# Fitting an antibody to an F420-dependent oxidoreductase

How does an antibody grip a surface crowded with charge? This site on a PPOX class F420-dependent oxidoreductase from Actinomycetota mixes arginines and acidic residues with a tyrosine, prolines and exposed backbone. Covering those polar groups strips away water, so a binder has to offer something in return.

Target sequence: MTTLSDEQAQLFLGKNFGTVATVRSDGSPHLTVLWLDWDGQNVVLNTAYGRAKPRHLQRDPRVTVTVFPPEDPYRYVSVSGTAELIDEGAAEHIHKLGKKYRGWDEYPLEPGERRVIIKVHAERIDAHGFSR

Starting antibody Fv: VH: DVQLQESGPSLVKPSQTLSLTCSVTGDSISYGFWSWIRKFPGNRLEYMGYVYVDGTTEYNPSLKSRISITRDTSKNQYYLDLNSVTTEDTATYYCANNNLKYWGQGTLVTVSA VL: DIVLTQSPATLSVTPGNSVSLSCRASQSITFHLHWYQQKSHESPRLLIKYATTRLSGIPSRFSGSGSGTDFTLSINSVETEDFGMYFCQQSYRGPLTFGGGTKLEIK

In silico complex, binder last:
């Protein structure tokens, strides 16, 4: 099982922003910036229906996530694999992330907004700038 | 509780357009992916395509010149149009929600002269 | 298109015995494999998503395993309500495809 070390996982648990690549219908990459999480086994992301990431991942689940701390960008982790889309618990999860990143008691969902979790199942990890 | 119900003709003549309606209750079609699947005699299932909340569609390439999936969010309905049908399009047609968790009851459409 | 091959086509079993149903993909689909049950005159019912995740309300006697190209649906101690058709389906690459099905019938 491909997984992060504790040191690498701290980049996802911290308040760092990630860059996520998904695959468009023409095969070209689509990069977006988002909040990150780590559940002890997988990188976990959150988005909403109506946006591009669910559309891309429904067609082609390949995903790559890269993160670095702003104070030391040469120390970074890139996780590549495929995504599992999870509806259950997605609203609770974005509340967790909103508290983590913004200190909000409750994420300000728009009327009718439907959240979705992107769980990344790692197949490859590229990490740089970490001691052994 | 999400419910989906197919409606439309049970008999269509060859070369005509097969048109079906999926009526959805218990959830809004303004979120997620809304699909059509068909089951041929002999128990073969074929995924036909979906329409997404932003109006974009994805069709099985085997059908792409003949298929159209559209929606009317004000009626909470989405539609299948399959052009130029032949007897090989005889099947039970299902509508299904996001992730294919909830399915309609299915409607048998026979294509016969 | 990714072809899913299910075997056996028909599986006869006495209630109380355990069975395994096979689904093999023509290329790796990692864990993007889902299992459905369809009884006579009913719509398909999703049992297992993403190879191993049982949906809420599905009896624990159903379990899924496998990754890559080889997947298995296991039914421990088959009950009479379990007889019917079983289909696998992949969501790794469009178009989504289904296997040809396995008929589980009483011996």
């Amino acid at each position: 099982m491909t997984t992060l070390s504790d040191e690498q996982a701290q980049l996802f648990l911290g308040k760092n922003f990630g860059t996520v690549a998904t695959v468009r219908s023409d095969g070209s990459p689509h990069l977006t910036v988002l909040w990150l999480d780590w559940d002890g086994q997988n990188v976990v992301l959150n988005t909403a229906y109506g946006r591009a990431k669910p559309r891309h991942l429904q067609r082609d689940p390949r995903v790559t996530v890269t993160v670095f701390p702003p104070e030391d960008p040469y120390r970074y982790v890139s996780v590549s694999g495929t995504a599992e889309l999870i509806d259950e618990g997605a609203a609770e999860h974005i509340h967790k992330l909103g508290k983590k990143y913004r200190g909000w008691d409750e994420y300000p969902l728009e009327p009718g907004e439907r959240r979705v979790i992107i769980k990344v199942h790692a197949e490859r990890i590229d990490a740089h700038g970490f001691s052994r | 509780d999400v419910q989906l119900q197919e409606s439309g003709p049970s008999l269509v003549k060859p070369s005509q357009t097969l048109s079906l309606t999926c009526s959805v209750t218990g959830d809004s079609i303004s979120y997620g992916f809304w699909s059509w699947i068909r089951k041929f005699p002999g128990n073969r299932l074929e995924y036909m395509g979906y329409v997404y909340v932003d109006g974009t569609t994805e069709y099985n390439p085997s059908l792409k010149s003949r298929i159209s999936i559209t929606r009317d969010t004000s009626k909470n309905q989405y539609y299948l149009d399959l052009n130029s049908v032949t007897t090989e399009d005889t099947a039970t047609y299902y509508c299904a929600n996001n992730n294919l968790k909830y399915w309609g009851q299915g409607t048998l459409v026979t294509v016969s002269a | 298109d990714i072809v899913l091959t299910q075997s056996p086509a028909t599986l006869s079993v006495t209630p109380g015995n355990s069975v395994s149903l096979s689904c093999r993909a023509s290329q790796s689909i990692t864990f993007h494999l889902h299992w459905y049950q369809q009884k006579s005159h009913e719509s398909p019912r999703l049992l297992i998503k993403y190879a191993t995740t049982r949906l809420s309300g599905i009896p624990s006697r159903f379990s899924g395993s496998g990754s890559g190209t080889d997947f298995t649906l296991s039914i421990n101690s088959v009950e009479t309500e379990d007889f019917g058709m079983y289909f696998c389906q992949q969501s790794y690459r469009g178009p989504l495809t289904f296997g040809g099905g396995t008929k589980l019938e009483i011996k």

All structures and binding effects here are computed estimates, untested by experiment. Antibody residues carry H: (heavy) or L: (light), target residues have no prefix, and numbering is sequential along each chain. Each mutant is compared with its parent, the best design so far.

## L:Y50->S and L:G94->E

L:Y50 rests against E84, while L:G94 grazes R59. The predicted verdict is a roughly equivalent binder, so the parent stays. The serine hydrogen-bonds to E84 and the glutamate lies against R59, apparently an even trade overall.

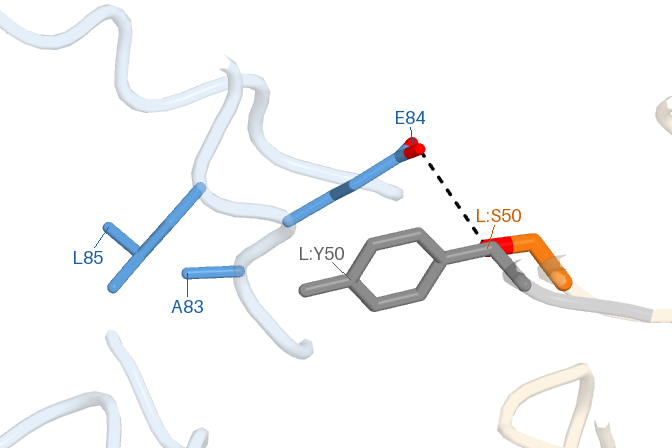
L:Y50->S near A83, E84 and L85, with the old side chain gray, the new one orange and target residues blue. These views use one predicted model apiece and draw its polar contacts as dashes; the description keeps to bonds found in a majority of the models.

## H:Y52->S and L:R93->E

H:Y52 hydrogen-bonds to the backbone of G50 and R51 and leans on G50 and R55. L:R93 sits near the similarly charged R62. Predicted affinity falls sharply, and the pair is dropped. No reliable pose emerges; losing the tyrosine's contacts is a plausible cause, though either change could contribute.

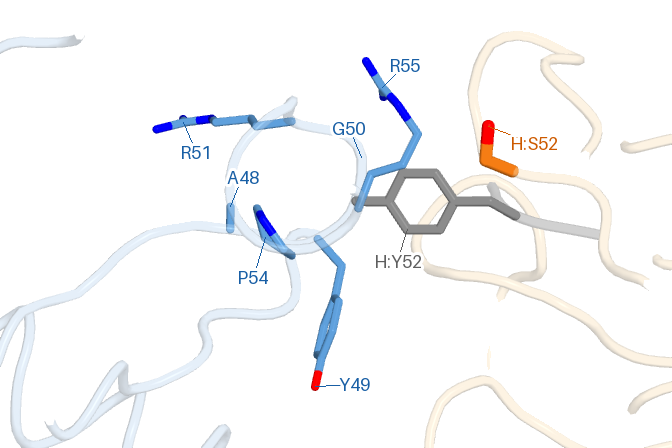
H:Y52->S with target residues G50, R51 and R55.

## H:F33->L and H:T56->Y

H:F33 nestles among Y49, P54, R55 and Q58, and H:T56 touches R55. The changes greatly weaken modeled binding and are discarded. The mutant cannot be placed with confidence, perhaps because leucine cannot replace the ring's broad face.

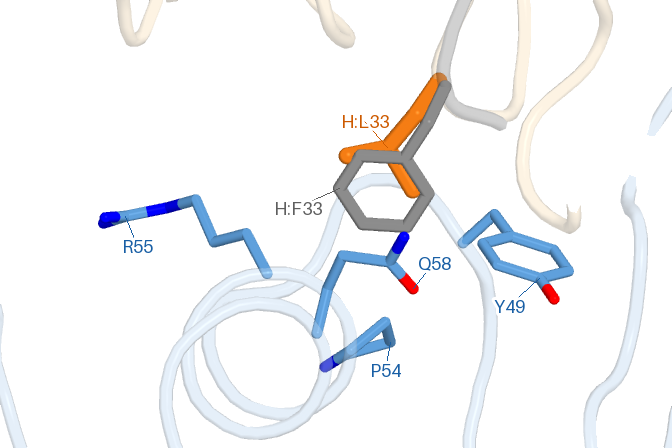
H:F33->L among Y49, P54, R55 and Q58.

## H:N99->H

H:N99, in CDR-H3, only brushes D87. The computed verdict is an improved binder, which becomes the parent. Histidine hydrogen-bonds to Y49 and D87 and rests on L85. Its polar ring probably suits a spot that offers both hydrogen-bond partners and a greasy surface.

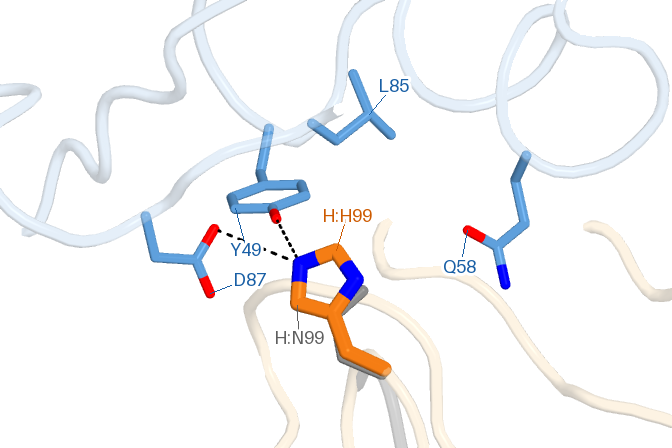
H:N99->H beside Y49, L85 and D87.

## H:G32->S and L:S91->Y

H:G32 makes glancing contact with Y49, as L:S91 does with P61. Expected affinity falls, and neither change is kept. The serine settles against Y49, while the tyrosine merely skims Q58. The ring may add bulk for little return, but the two effects cannot be separated.

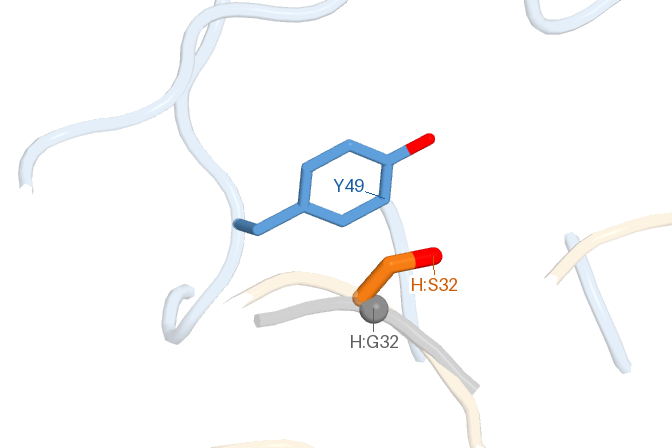
H:G32->S next to Y49.

## H:G32->S and H:V53->R

In the parent, H:G32 grazes Y49 and H:V53 presses against it. This pair is predicted to weaken binding severely, so the parent stands.

Serine meets Y49, and arginine lies along Y49 and G50, hydrogen-bonding to the backbone of Y49 and G112. However, H:Y31 loses its own bond to G112, and L:H32 trades its T82 bond for one to the A83 backbone. The new contacts may displace better ones.

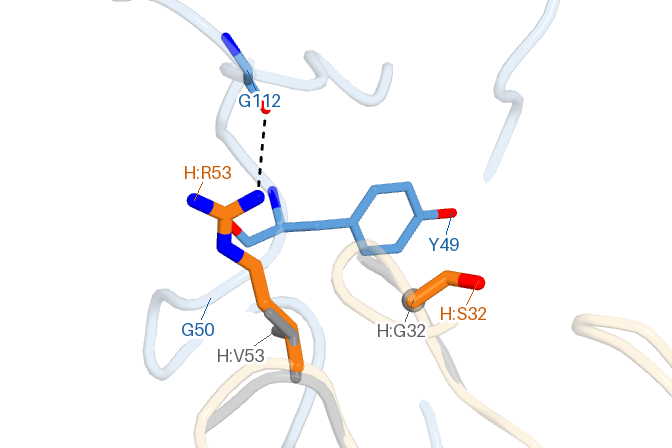
H:V53->R and H:G32->S with Y49, G50 and G112.

## H:Y52->F

This change removes only the hydroxyl from H:Y52, the residue bonded to the backbone of G50 and R51. The prediction is an impaired binder, and tyrosine stays. Phenylalanine contacts Y49, G50 and R55, but both hydrogen bonds vanish and H:T56 slips off R55. The hydroxyl likely matters because covered backbone still needs a polar partner.

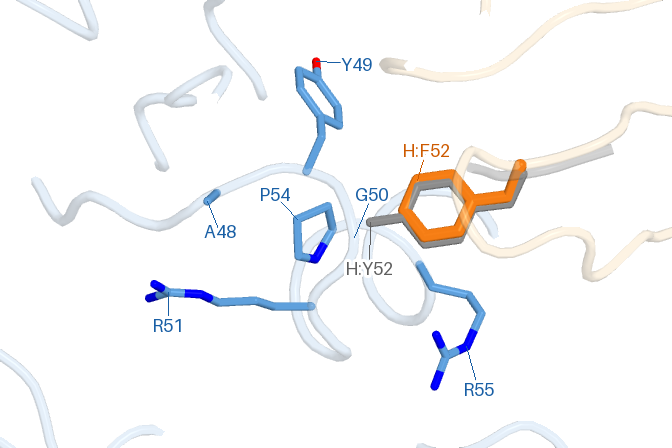
H:Y52->F near Y49, G50, R51 and R55.

## H:Y52->R

Arginine replaces the same tyrosine, which spans G50, R51 and R55. Computed affinity drops steeply, and the change is rejected. There is no trustworthy pose to inspect, but a flexible cation seems a poor substitute for a rigid, neutral ring beside two target arginines.

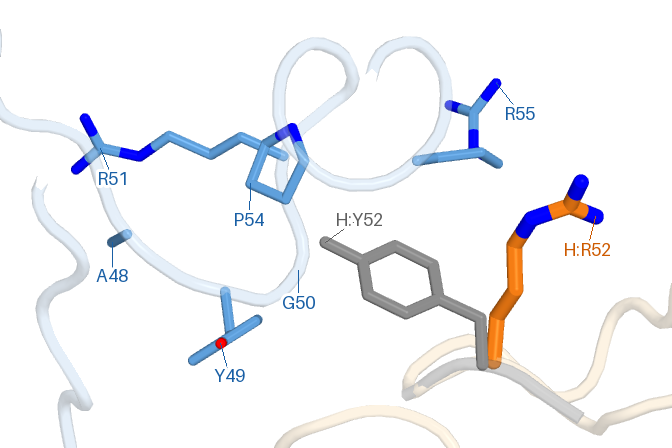
H:Y52->R laid onto the parent's pose, with G50, R51 and R55.

## L:Y92->R and L:R93->W

L:Y92 lies against P61 and T82, while L:R93 holds its positive charge near R62. Together the changes strengthen predicted binding, and both carry forward.

L:R92 touches T82 but is itself close to R62, and L:W93 finds no lasting target contact. With one like-charge pairing replacing another, the contacts do not explain the gain.

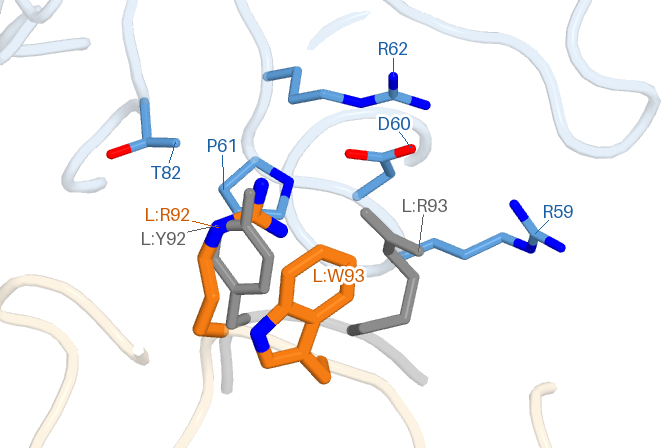
L:Y92->R and L:R93->W near P61, R62 and T82.

## H:G32->L and H:T56->Y

H:G32 scarcely reaches Y49, and H:T56 leans on R55. The modeled result is a comparable binder, leaving the parent in place. Leucine meets Y49 and tyrosine keeps the R55 contact. Gains elsewhere, including a bond from L:Y50 to the L85 backbone, may offset H:Y31 letting go of G112 and R114.

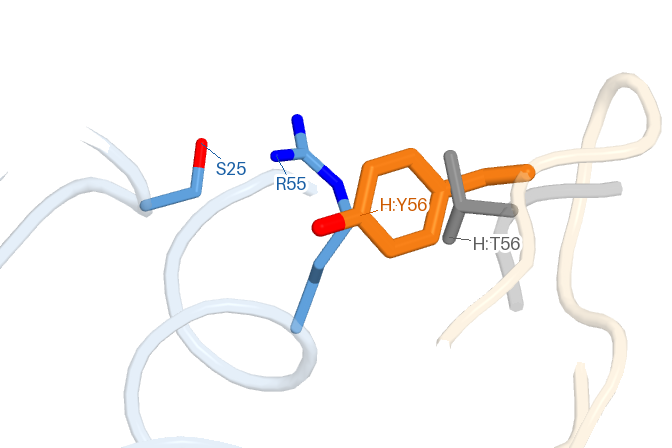
H:T56->Y with S25 and R55.

## H:F33->K and H:Y52->R

Both original rings contact P54 and R55, and H:Y52 also bonds to the neighboring loop's backbone. Predicted affinity plunges, and both changes are discarded. No dependable pose is found. Exchanging two aromatics for cations probably sacrifices packing while repelling the target's arginines.

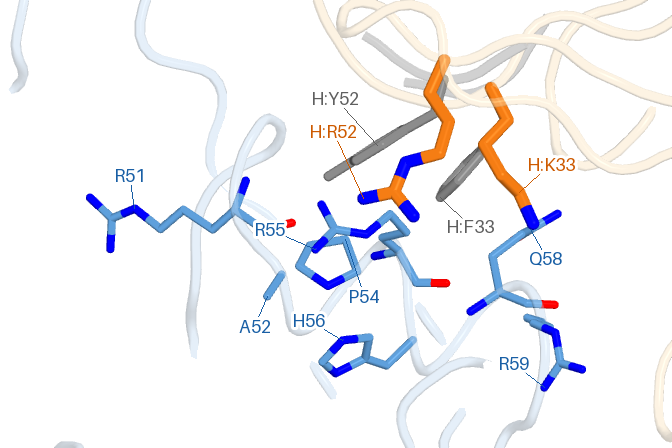
H:Y52->R and H:F33->K laid onto the parent's pose, near R51, P54, R55 and Q58.

## H:T56->S and L:G94->F

H:T56 touches R55, while L:G94 has no stable contact in this parent. The pair is expected to strengthen binding, and this mutant becomes the parent.

Serine eases away from R55, and phenylalanine settles on R59. Elsewhere, H:H99 regains a hydrogen bond to D87 and H:K101 loses a salt bridge to E88. Aromatic faces pair well with arginine, so L:F94 is a plausible contributor, although neither change is tested alone.

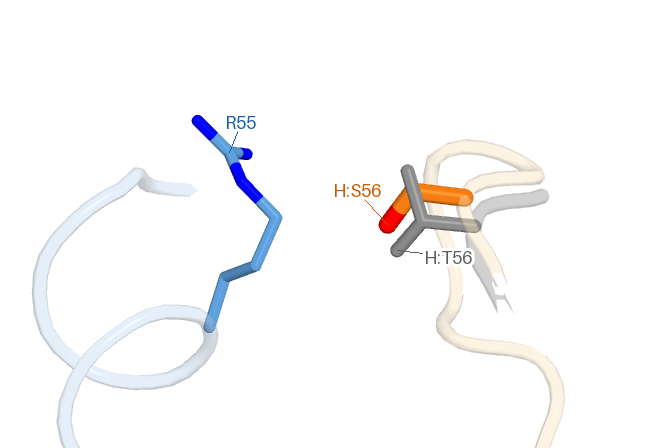
H:T56->S beside R55.

## H:F33->L

Here the only change is to the ring lodged among Y49, P54, R55 and Q58. The predicted verdict is a badly impaired binder, so phenylalanine remains. Leucine keeps only Q58 of those four partners, and H:Y50 loses its Q58 contact. A smaller, branched side chain apparently cannot bridge the target's loop and helix.

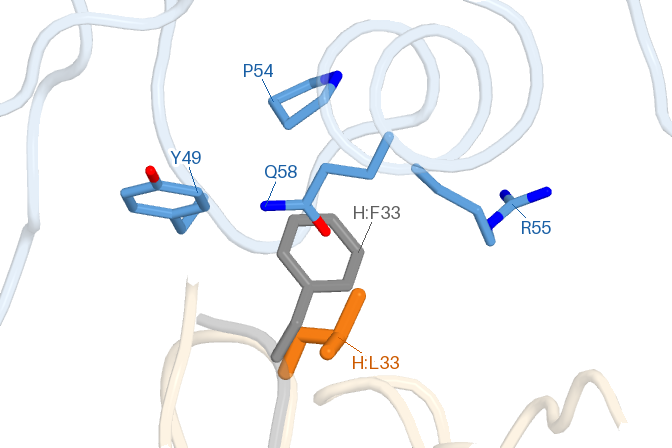
H:F33->L with Y49, P54, R55 and Q58.

## L:H32->L

L:H32 sits against P61 and T82 and hydrogen-bonds to the latter. Modeled affinity falls, and histidine is retained. Leucine preserves the packing but cannot make the bond. That loss is the likely cost, even though L:R92 picks up a salt bridge to D60.

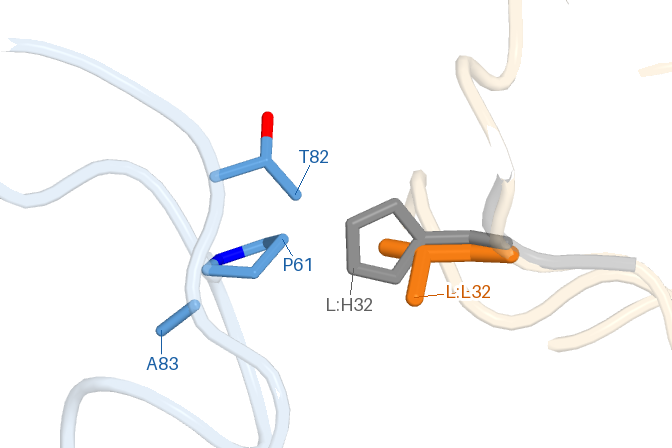
L:H32->L near P61, T82 and A83.

## H:G32->R

H:G32 has just a light touch on Y49. The change weakens computed binding and is set aside. Arginine contacts Y49 and forms a salt bridge with D87, but H:N98 loses its hydrogen bonds to both, and the H:D27 salt bridge to R114 breaks. The newcomer seems to compete for partners that are already well served.

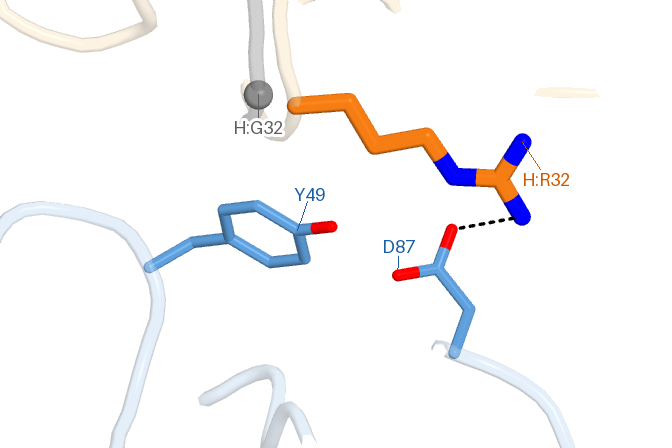
H:G32->R with Y49 and D87.

## H:Y31->W and H:G32->R

H:Y31 rests on R114, while H:G32 skims Y49. The prediction is a poorer binder, and the parent holds. Tryptophan spreads over Y49, D87 and R114, and arginine again pairs with D87. The same H:N98 and H:D27 interactions disappear, suggesting that extra surface does not make up for them.

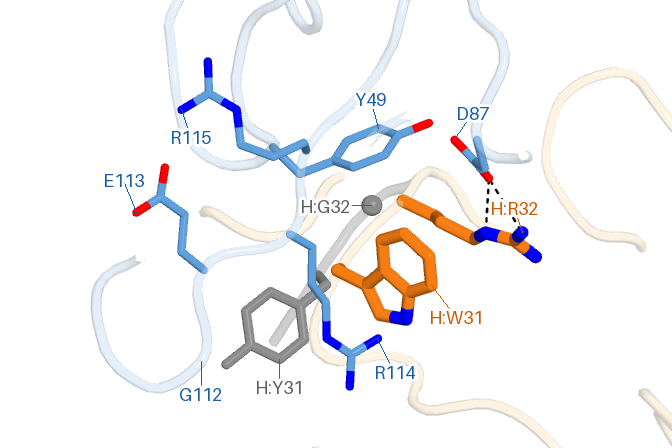
H:Y31->W and H:G32->R near Y49, D87 and R114.

## H:F33->L and H:E58->D

H:F33 contacts Y49, P54, R55 and Q58, and H:E58 forms a salt bridge with R59. Expected affinity falls a long way, so neither change is adopted. Aspartate preserves the bridge, while leucine again reaches only Q58. Given its effect alone, the leucine is probably the main cause.

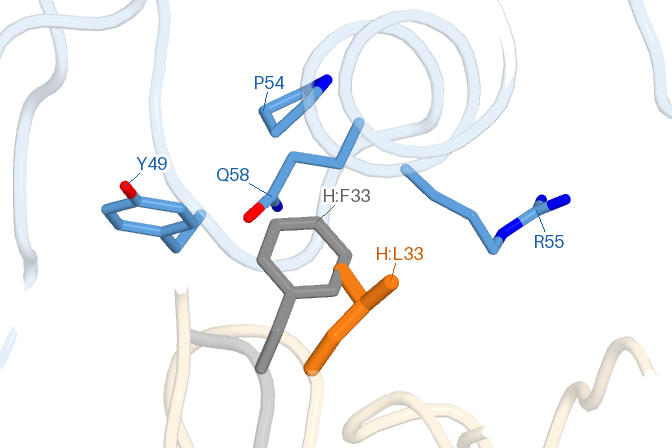
H:F33->L alongside Y49, P54, R55 and Q58.

## What this target wants

The best design combines H:T56->S, H:N99->H, L:Y92->R, L:R93->W and L:G94->F. It is predicted to bind far better than the starting antibody, with a confidently modeled interface.

Final sequence: VH: DVQLQESGPSLVKPSQTLSLTCSVTGDSISYGFWSWIRKFPGNRLEYMGYVYVDGSTEYNPSLKSRISITRDTSKNQYYLDLNSVTTEDTATYYCANNHLKYWGQGTLVTVSA VL: DIVLTQSPATLSVTPGNSVSLSCRASQSITFHLHWYQQKSHESPRLLIKYATTRLSGIPSRFSGSGSGTDFTLSINSVETEDFGMYFCQQSRWFPLTFGGGTKLEIK

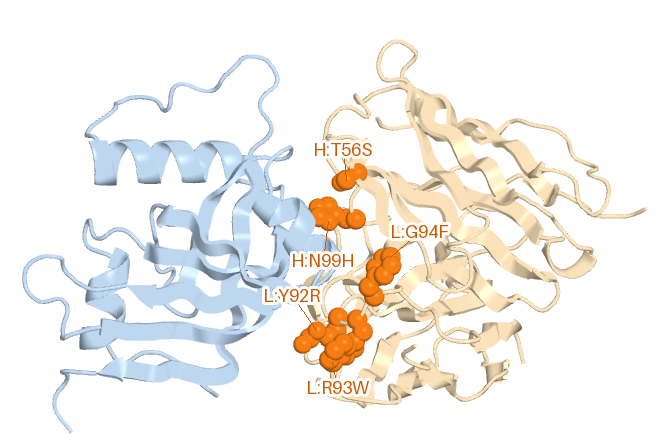
The final complex, with the target pale blue, the binder pale orange and side chains that differ from the start as orange spheres.

The predictions favor two aromatic anchors: phenylalanine at H:33, spanning Y49 and the helix from P54 to Q58, and tyrosine at H:52, with its hydroxyl on the backbone of G50 and R51. They also favor histidines that both pack and hydrogen-bond, at H:99 by L85 and D87 and at L:32 by P61 and T82.

Around this core, the acidic H:D27, H:D54 and H:E58 meet R114, R55 and R59, though the value of each charge is untested. Phenylalanine at L:94 is favored together with serine at H:56, and L:R92 with L:W93, but only as pairs.

The models argue against shrinking either anchor or making it positive, and against arginine at H:32, although leucine is tolerated there alongside tyrosine at H:56. Above all, they favor adding contacts that leave the existing polar network intact, such as the bonds from H:N98 to Y49 and D87.